Client: The target is a histidine phosphatase family protein from Nocardioidaceae: MTLFLVRHGRPLVDPTRPAAEWELDPTAYDDVWALRVSGRLPELAAWFCSPEPKATQTAQLLTDAGVGILDELREQERDTGWHADFEDCVRRAFADPDTAAAPGWEPIAATRDRLLPAVRRVLDVHGDQDVVLVGHGTAWTLLVAELTGRPPDLARWAEMAMPDVLVVP

The starting nanobody, numbered sequentially, is: ELQLVESGGGLVQAGGSLTVSCAASGFLLRDHASGWSRQAPGKERELVAAIFSAIYDWYADTVKGRFTISRDNAKNTLYLQMNSLKPEDTAMYYCAKFSLLDDHLLFYWGQGTQVTVSG

This is the structural model for those sequences.
Amino acid sequence: MTLFLVRHGRPLVDPTRPAAEWELDPTAYDDVWALRVSGRLPELAAWFCSPEPKATQTAQLLTDAGVGILDELREQERDTGWHADFEDCVRRAFADPDTAAAPGWEPIAATRDRLLPAVRRVLDVHGDQDVVLVGHGTAWTLLVAELTGRPPDLARWAEMAMPDVLVVP
Amino acid sequence: ELQLVESGGGLVQAGGSLTVSCAASGFLLRDHASGWSRQAPGKERELVAAIFSAIYDWYADTVKGRFTISRDNAKNTLYLQMNSLKPEDTAMYYCAKFSLLDDHLLFYWGQGTQVTVSG
């Protein structure tokens, strides 16, 4: 059993709406399809995704299998505001998990507390299968760190492609 | 090295027009979303106009119909034509290159050019 963490494809940006509501950009469909046919994902797996539209739409392009939607897989909750220092905010969120790194952001510990138990339940139920989760860059960075016991890989976070795949053996 | 150098600001009378420009280097404007933000004294920076793709230009409601964003790919230069200027348009205007990190718009911008609308 191998865990595959897929980051959604490039979203269609709408600066008047929260990022959580953004949809997958139609111009990104070819990149998602390239991932599907790449051989990087298992042929048979249990599939789950974040409820955010860009993630559900990415999952729908990646598989013909049924995909379970888990609210707990949503990205770290953030305000819709502009942050000139956004990258530093994310780095500080990981450095001080119990403190909101910016006004309107949830602490990363709150993200962990919903994300990690939900993923562990999926892995317990599907322990004899490969599992694919479709979601978000910060959530996956946090999840890999928690499951492996290693520090969060913020260099990987900053360079993560859309779509991208992280593998947890 | 990425650089954005704004110019063309100045003092203009209410109802007048002004074009600000932004010379970009270190990247091609045709390959990236870009736009203009502004910051008035004591206020937060706000996005004013953007080119998100070849077919999608965006404008804040406060400037629709008065401002036009454009670019000259041969000169690698972004423009903001501002017409029917009002005193509330007084601000430092910043050219921005957009990138997307973790579903957040990141802006790389220059030093800005001051636009002052009197009367």

Consultant: All structures and binding effects here are computed predictions, not measurements.

Client: In the binder's CDR3, Asp103 salt-bridges target Lys54 and hydrogen-bonds to His8, while Phe107 rests against target Trp82. Does mutating aspartate 103 to methionine and phenylalanine 107 to tryptophan give better affinity?

Consultant: No, predicted affinity is far poorer, and no reliable pose emerges. Methionine cannot pair with lysine's charge, a plausible cause, though either mutation could contribute.

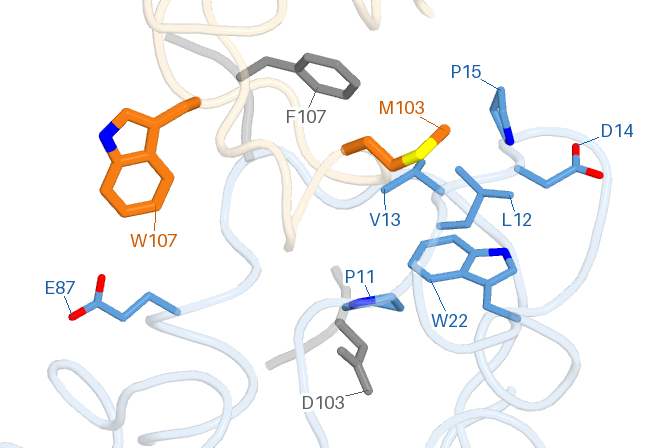
Met103 and Trp107 overlaid on the earlier pose near target Val13 and Trp22, with old side chains gray, new ones orange and target residues blue. Only one of the repeated predictions is pictured each time, with dashes for its possible hydrogen bonds; the text follows the consensus of the predictions, so the two can differ.

Client: CDR3's Asp102 salt-bridges target Arg78 and hydrogen-bonds to Thr138 and Trp157. Does aspartate 102 to arginine, with phenylalanine 107 to tyrosine, compromise binding?

Consultant: Yes, severely in the model, which cannot place this variant confidently. A long, positive side chain probably suits target Arg78 badly.

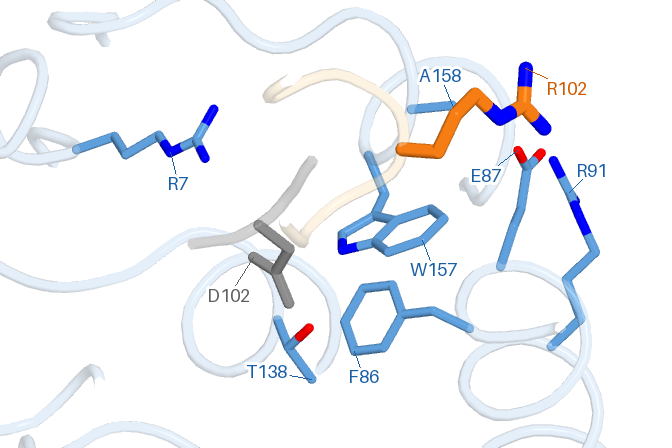
Arg102 overlaid on the earlier pose near target Arg7, Thr138 and Trp157.

Client: CDR3's Leu101 contacts target Phe86, Glu87, Trp157 and Ala158, and its His104 meets target Trp82, His83 and Phe86. Does a variant with leucine 101 to phenylalanine and histidine 104 to glutamine retain less affinity?

Consultant: Yes, it is predicted to retain less. Its pose is uncertain, but phenylalanine may crowd its site, and glutamine lacks a ring to lay against those aromatics.

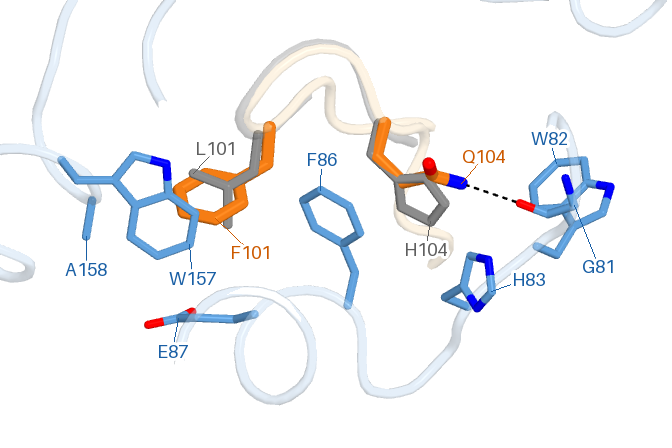
Phe101 and Gln104 with target Trp82, His83, Phe86 and Trp157.

Client: After aspartate 103 to tryptophan and histidine 104 to tryptophan, beside target Lys54 and Trp82 respectively, does binding go down?

Consultant: Yes, computed binding falls sharply, with no dependable pose. Two bulky rings likely fit poorly where charge pairing and hydrogen bonds held the loop.

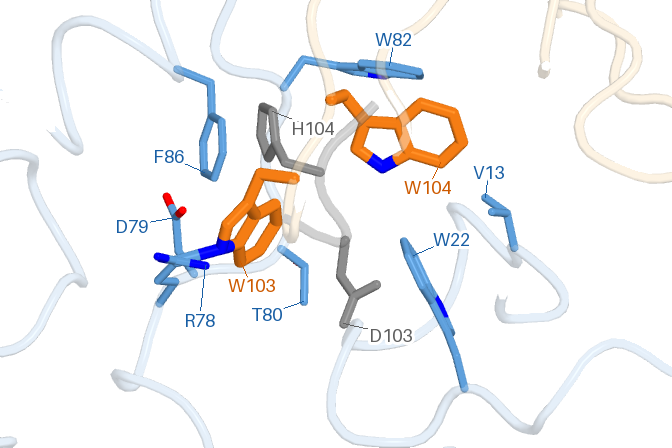
Trp103 and Trp104 with target Arg78, Trp82 and Phe86.

Client: CDR1's Arg30 has no steady target contact, whereas binder Phe107 lies against target Trp82. Do arginine 30 to serine and phenylalanine 107 to alanine give better affinity?

Consultant: Yes, predicted affinity is better, and this becomes the working design. Ser30 makes no lasting contact either, and Ala107 only grazes target Trp82, so the contacts don't explain the gain.

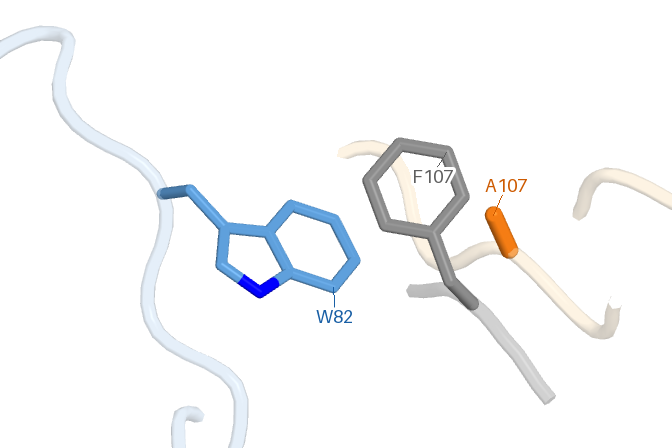
Ala107 beside target Trp82.

Client: Binder Asp103 still holds target His8 and Lys54, and CDR3's Leu105 now brushes target Trp82. Do aspartate 103 to proline and leucine 105 to valine compromise binding relative to the working design?

Consultant: Yes, modelled binding suffers greatly, and the placement is unreliable. Proline removes the charge and may also distort the loop.

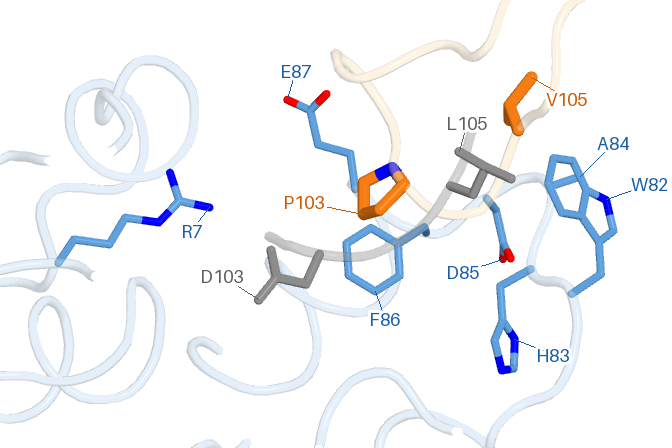
Pro103 and Val105 overlaid on the earlier pose near target Trp82 and Phe86.

Client: In CDR2, Phe52 sits against target Val13 and Pro15, while Ser53 skims target Arg10, Asp25 and Thr27. With phenylalanine 52 to methionine and serine 53 to asparagine, is less affinity retained?

Consultant: Yes, less is expected. Met52 keeps both partners and Asn53 grazes target Leu12, but binder Ile55 and Tyr56 lose their packing against target Thr27 and Leu12, suggesting the loop shifts.

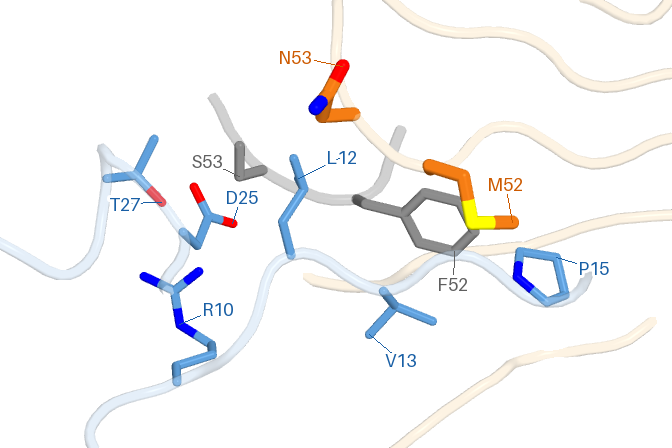
Met52 and Asn53 with target Leu12, Val13, Pro15 and Asp25.

Client: CDR2's Ala54 has no stable contact, and CDR3's Leu106 leans on target Phe86. After alanine 54 to leucine and leucine 106 to tyrosine, does binding drop?

Consultant: Yes, it drops in the prediction. Leu54 just reaches target Thr27, and Tyr106 stays against target Phe86. The larger, more polar tyrosine may fit less well, but the contacts reveal no clear cause.

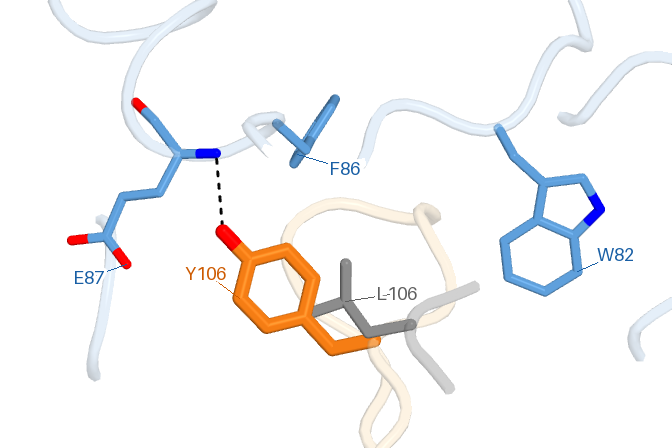
Tyr106 with target Trp82, Phe86 and Glu87.

Client: CDR2's Tyr56 packs against target Leu12 and hydrogen-bonds to the Val13 backbone. Does tyrosine 56 to tryptophan improve affinity?

Consultant: No, computed affinity is poorer. Trp56 lies against target Val13 and Asp14 without that hydrogen bond, and binder Ile55 loses its packing on target Thr27. These losses apparently outweigh a new backbone hydrogen bond from binder Leu105 to target Trp82.

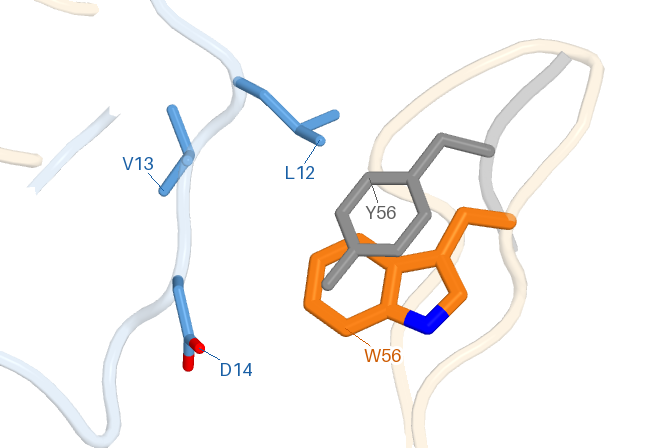
Trp56 with target Leu12, Val13 and Asp14.

Client: Does aspartate 102 to glycine alone, at the contact with target Arg78, Thr138 and Trp157, compromise binding?

Consultant: Yes, predicted binding is far weaker, with no trustworthy pose. This isolates Asp102, whose salt bridge and hydrogen bonds seem to outweigh any repulsion from nearby target Glu75. Glycine may also loosen the loop.

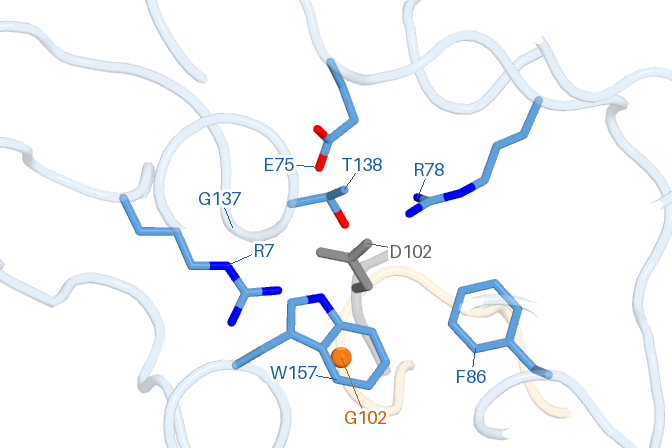
Gly102 with target Glu75, Arg78, Thr138 and Trp157.

Client: Neither CDR1's Ala33 nor CDR2's Ala54 touches the target consistently. Does a variant with alanine 33 to glutamine and alanine 54 to leucine retain less affinity?

Consultant: No, it is predicted to hold more and becomes the working design. Gln33 lightly touches target Val13, and Leu54 target Thr27, perhaps filling out the interface's edge. Leu54 also appeared in a weaker variant, so its own contribution is unclear.

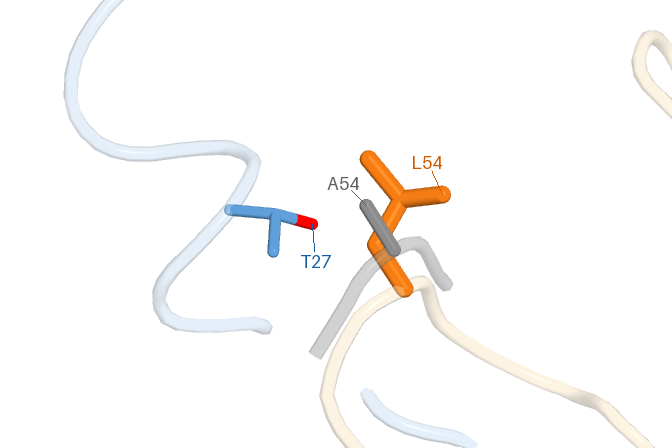
Leu54 beside target Thr27.

Client: After glutamine 33 to methionine, at that light contact with target Val13, does binding go down?

Consultant: No, modelled binding goes up instead, and Met33 joins the working design. The contact remains faint, but a nonpolar side chain plausibly suits valine better than an amide does.

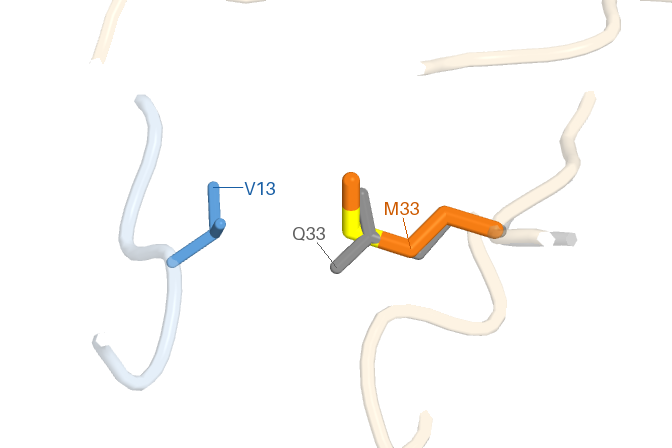
Met33 beside target Val13.

Client: Binder Tyr56 rests on target Leu12, and binder Leu101 against target Phe86 and Trp157. Do tyrosine 56 to isoleucine and leucine 101 to tyrosine give better affinity?

Consultant: No, expected affinity is far poorer. Tyr101 keeps leucine's partners, but Ile56 has no steady contact. Binder Trp58 loses target Thr16, and binder Asp103 loses the working design's salt bridge to target Arg7. Lost CDR2 packing and extra bulk at 101 may both unsettle the fit.

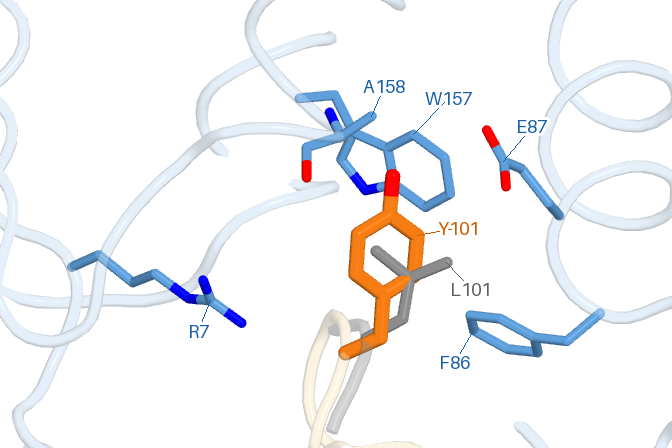
Tyr101 with target Arg7, Phe86 and Trp157.

Client: Binder Asp102 pairs with target Arg78, and binder Asp103 with target Arg7 and Lys54. Do aspartate 102 to asparagine and aspartate 103 to serine compromise binding?

Consultant: Yes, drastically in the prediction, leaving no convincing pose. Both replacements can hydrogen-bond, which suggests this basic patch needs negative charge as well.

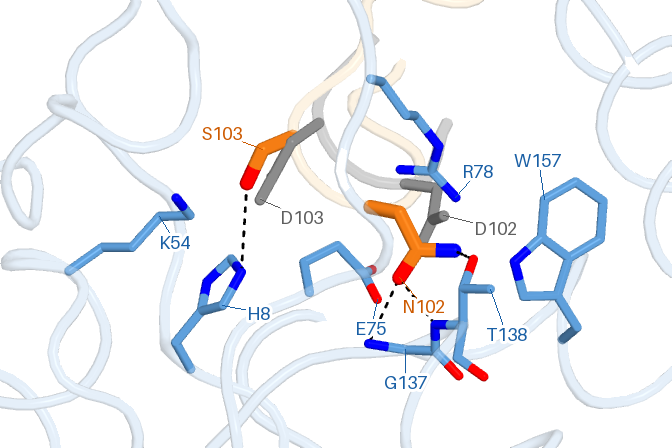
Asn102 and Ser103 with target His8, Lys54 and Arg78.

Client: Binder Phe52 covers target Val13 and Pro15, while binder Leu101 adjoins target Phe86 and Trp157. With phenylalanine 52 to serine and leucine 101 to tyrosine, is less affinity retained?

Consultant: Yes, far less is predicted, and the pose is unresolved. Serine probably gives up hydrophobic packing, while tyrosine may again be too large.

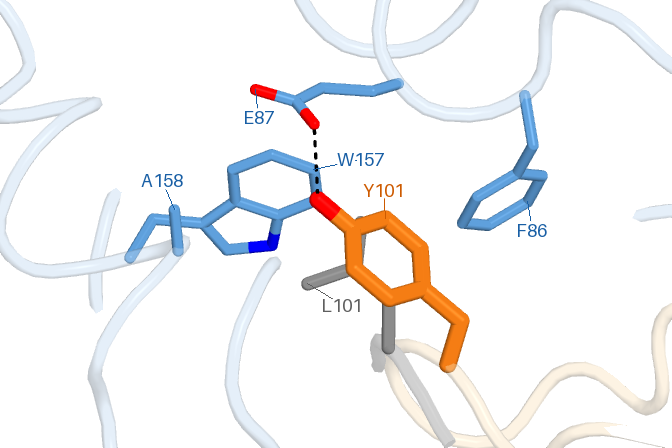
Tyr101 with target Phe86, Glu87, Trp157 and Ala158.

Client: CDR3's Phe98 only skims target Trp82. After phenylalanine 98 to valine, with leucine 101 to valine at the target's Phe86 and Trp157 patch, does binding fall?

Consultant: Yes, computed binding falls. Val98 makes no steady contact, and Val101 keeps those two aromatics but loses target Glu87 and Ala158, so it may be too short. Binder Leu47, in the framework, gains target Trp82, but binder Asp103 loses its bridge to target Arg7.

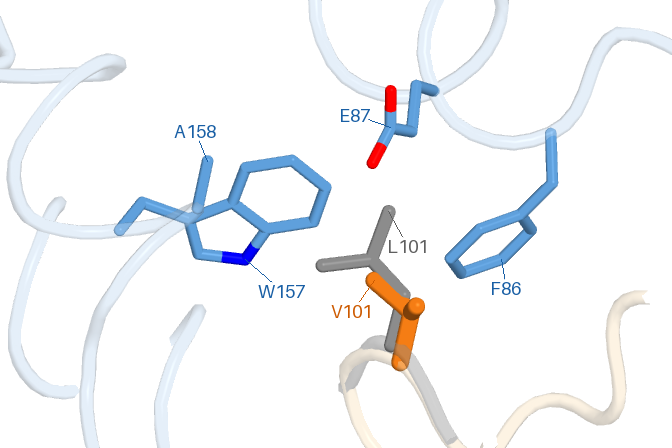
Val101 with target Phe86, Glu87, Trp157 and Ala158.

Client: Do phenylalanine 98 to leucine, near target Trp82, and aspartate 102 to glycine, at the bridge to target Arg78, improve affinity?

Consultant: No, predicted affinity is poorer. Leu98 still brushes target Trp82, Gly102 merely grazes target Arg7 and Trp157, and binder Asp103 stops packing against target Lys54. Losing Asp102's polar network is the likely cause.

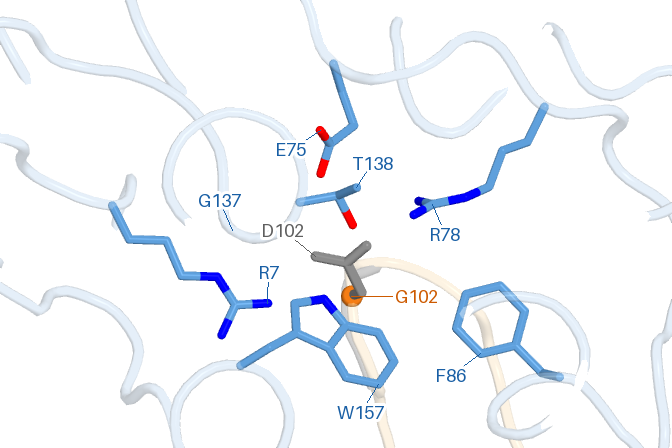
Gly102 with target Arg7, Arg78, Thr138 and Trp157.

Client: Which design is best overall?

Consultant: The working design carrying arginine 30 to serine, alanine 33 to methionine, alanine 54 to leucine and phenylalanine 107 to alanine. It has a confidently modelled interface and is predicted to bind far better than the start: ELQLVESGGGLVQAGGSLTVSCAASGFLLSDHMSGWSRQAPGKERELVAAIFSLIYDWYADTVKGRFTISRDNAKNTLYLQMNSLKPEDTAMYYCAKFSLLDDHLLAYWGQGTQVTVSG

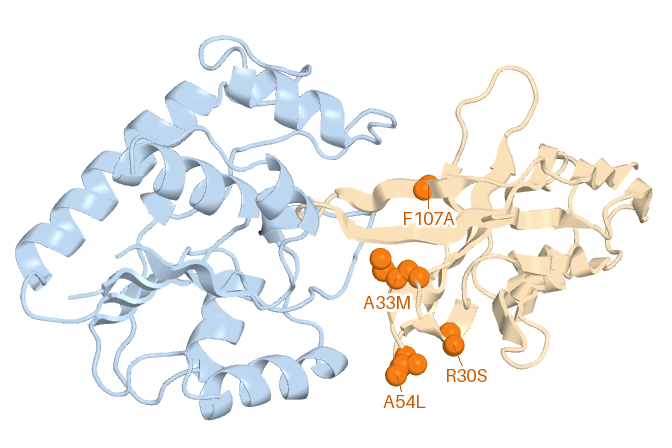
The whole final complex, target pale blue and binder pale orange, with side chains that differ from the start as orange spheres.

Client: What does this target want from a binder?

Consultant: The predictions favor a CDR3 with two aspartates: Asp102 for target Arg78, Thr138 and Trp157, and Asp103 for target Arg7, His8 and Lys54. Around them, they favor medium-sized, nonpolar Leu101 against target Phe86 and Trp157, and the His104 ring against target Trp82 and His83.

In CDR2, they favor aromatic Phe52, Tyr56 and Trp58 along the target stretch from Leu12 to Thr16. The predicted gains come from peripheral positions, with only methionine over glutamine at binder position 33 isolated as a cause. Variants that remove either aspartate, resize Leu101 or disturb CDR2's packing all fare worse, so the predictions favor leaving that core intact.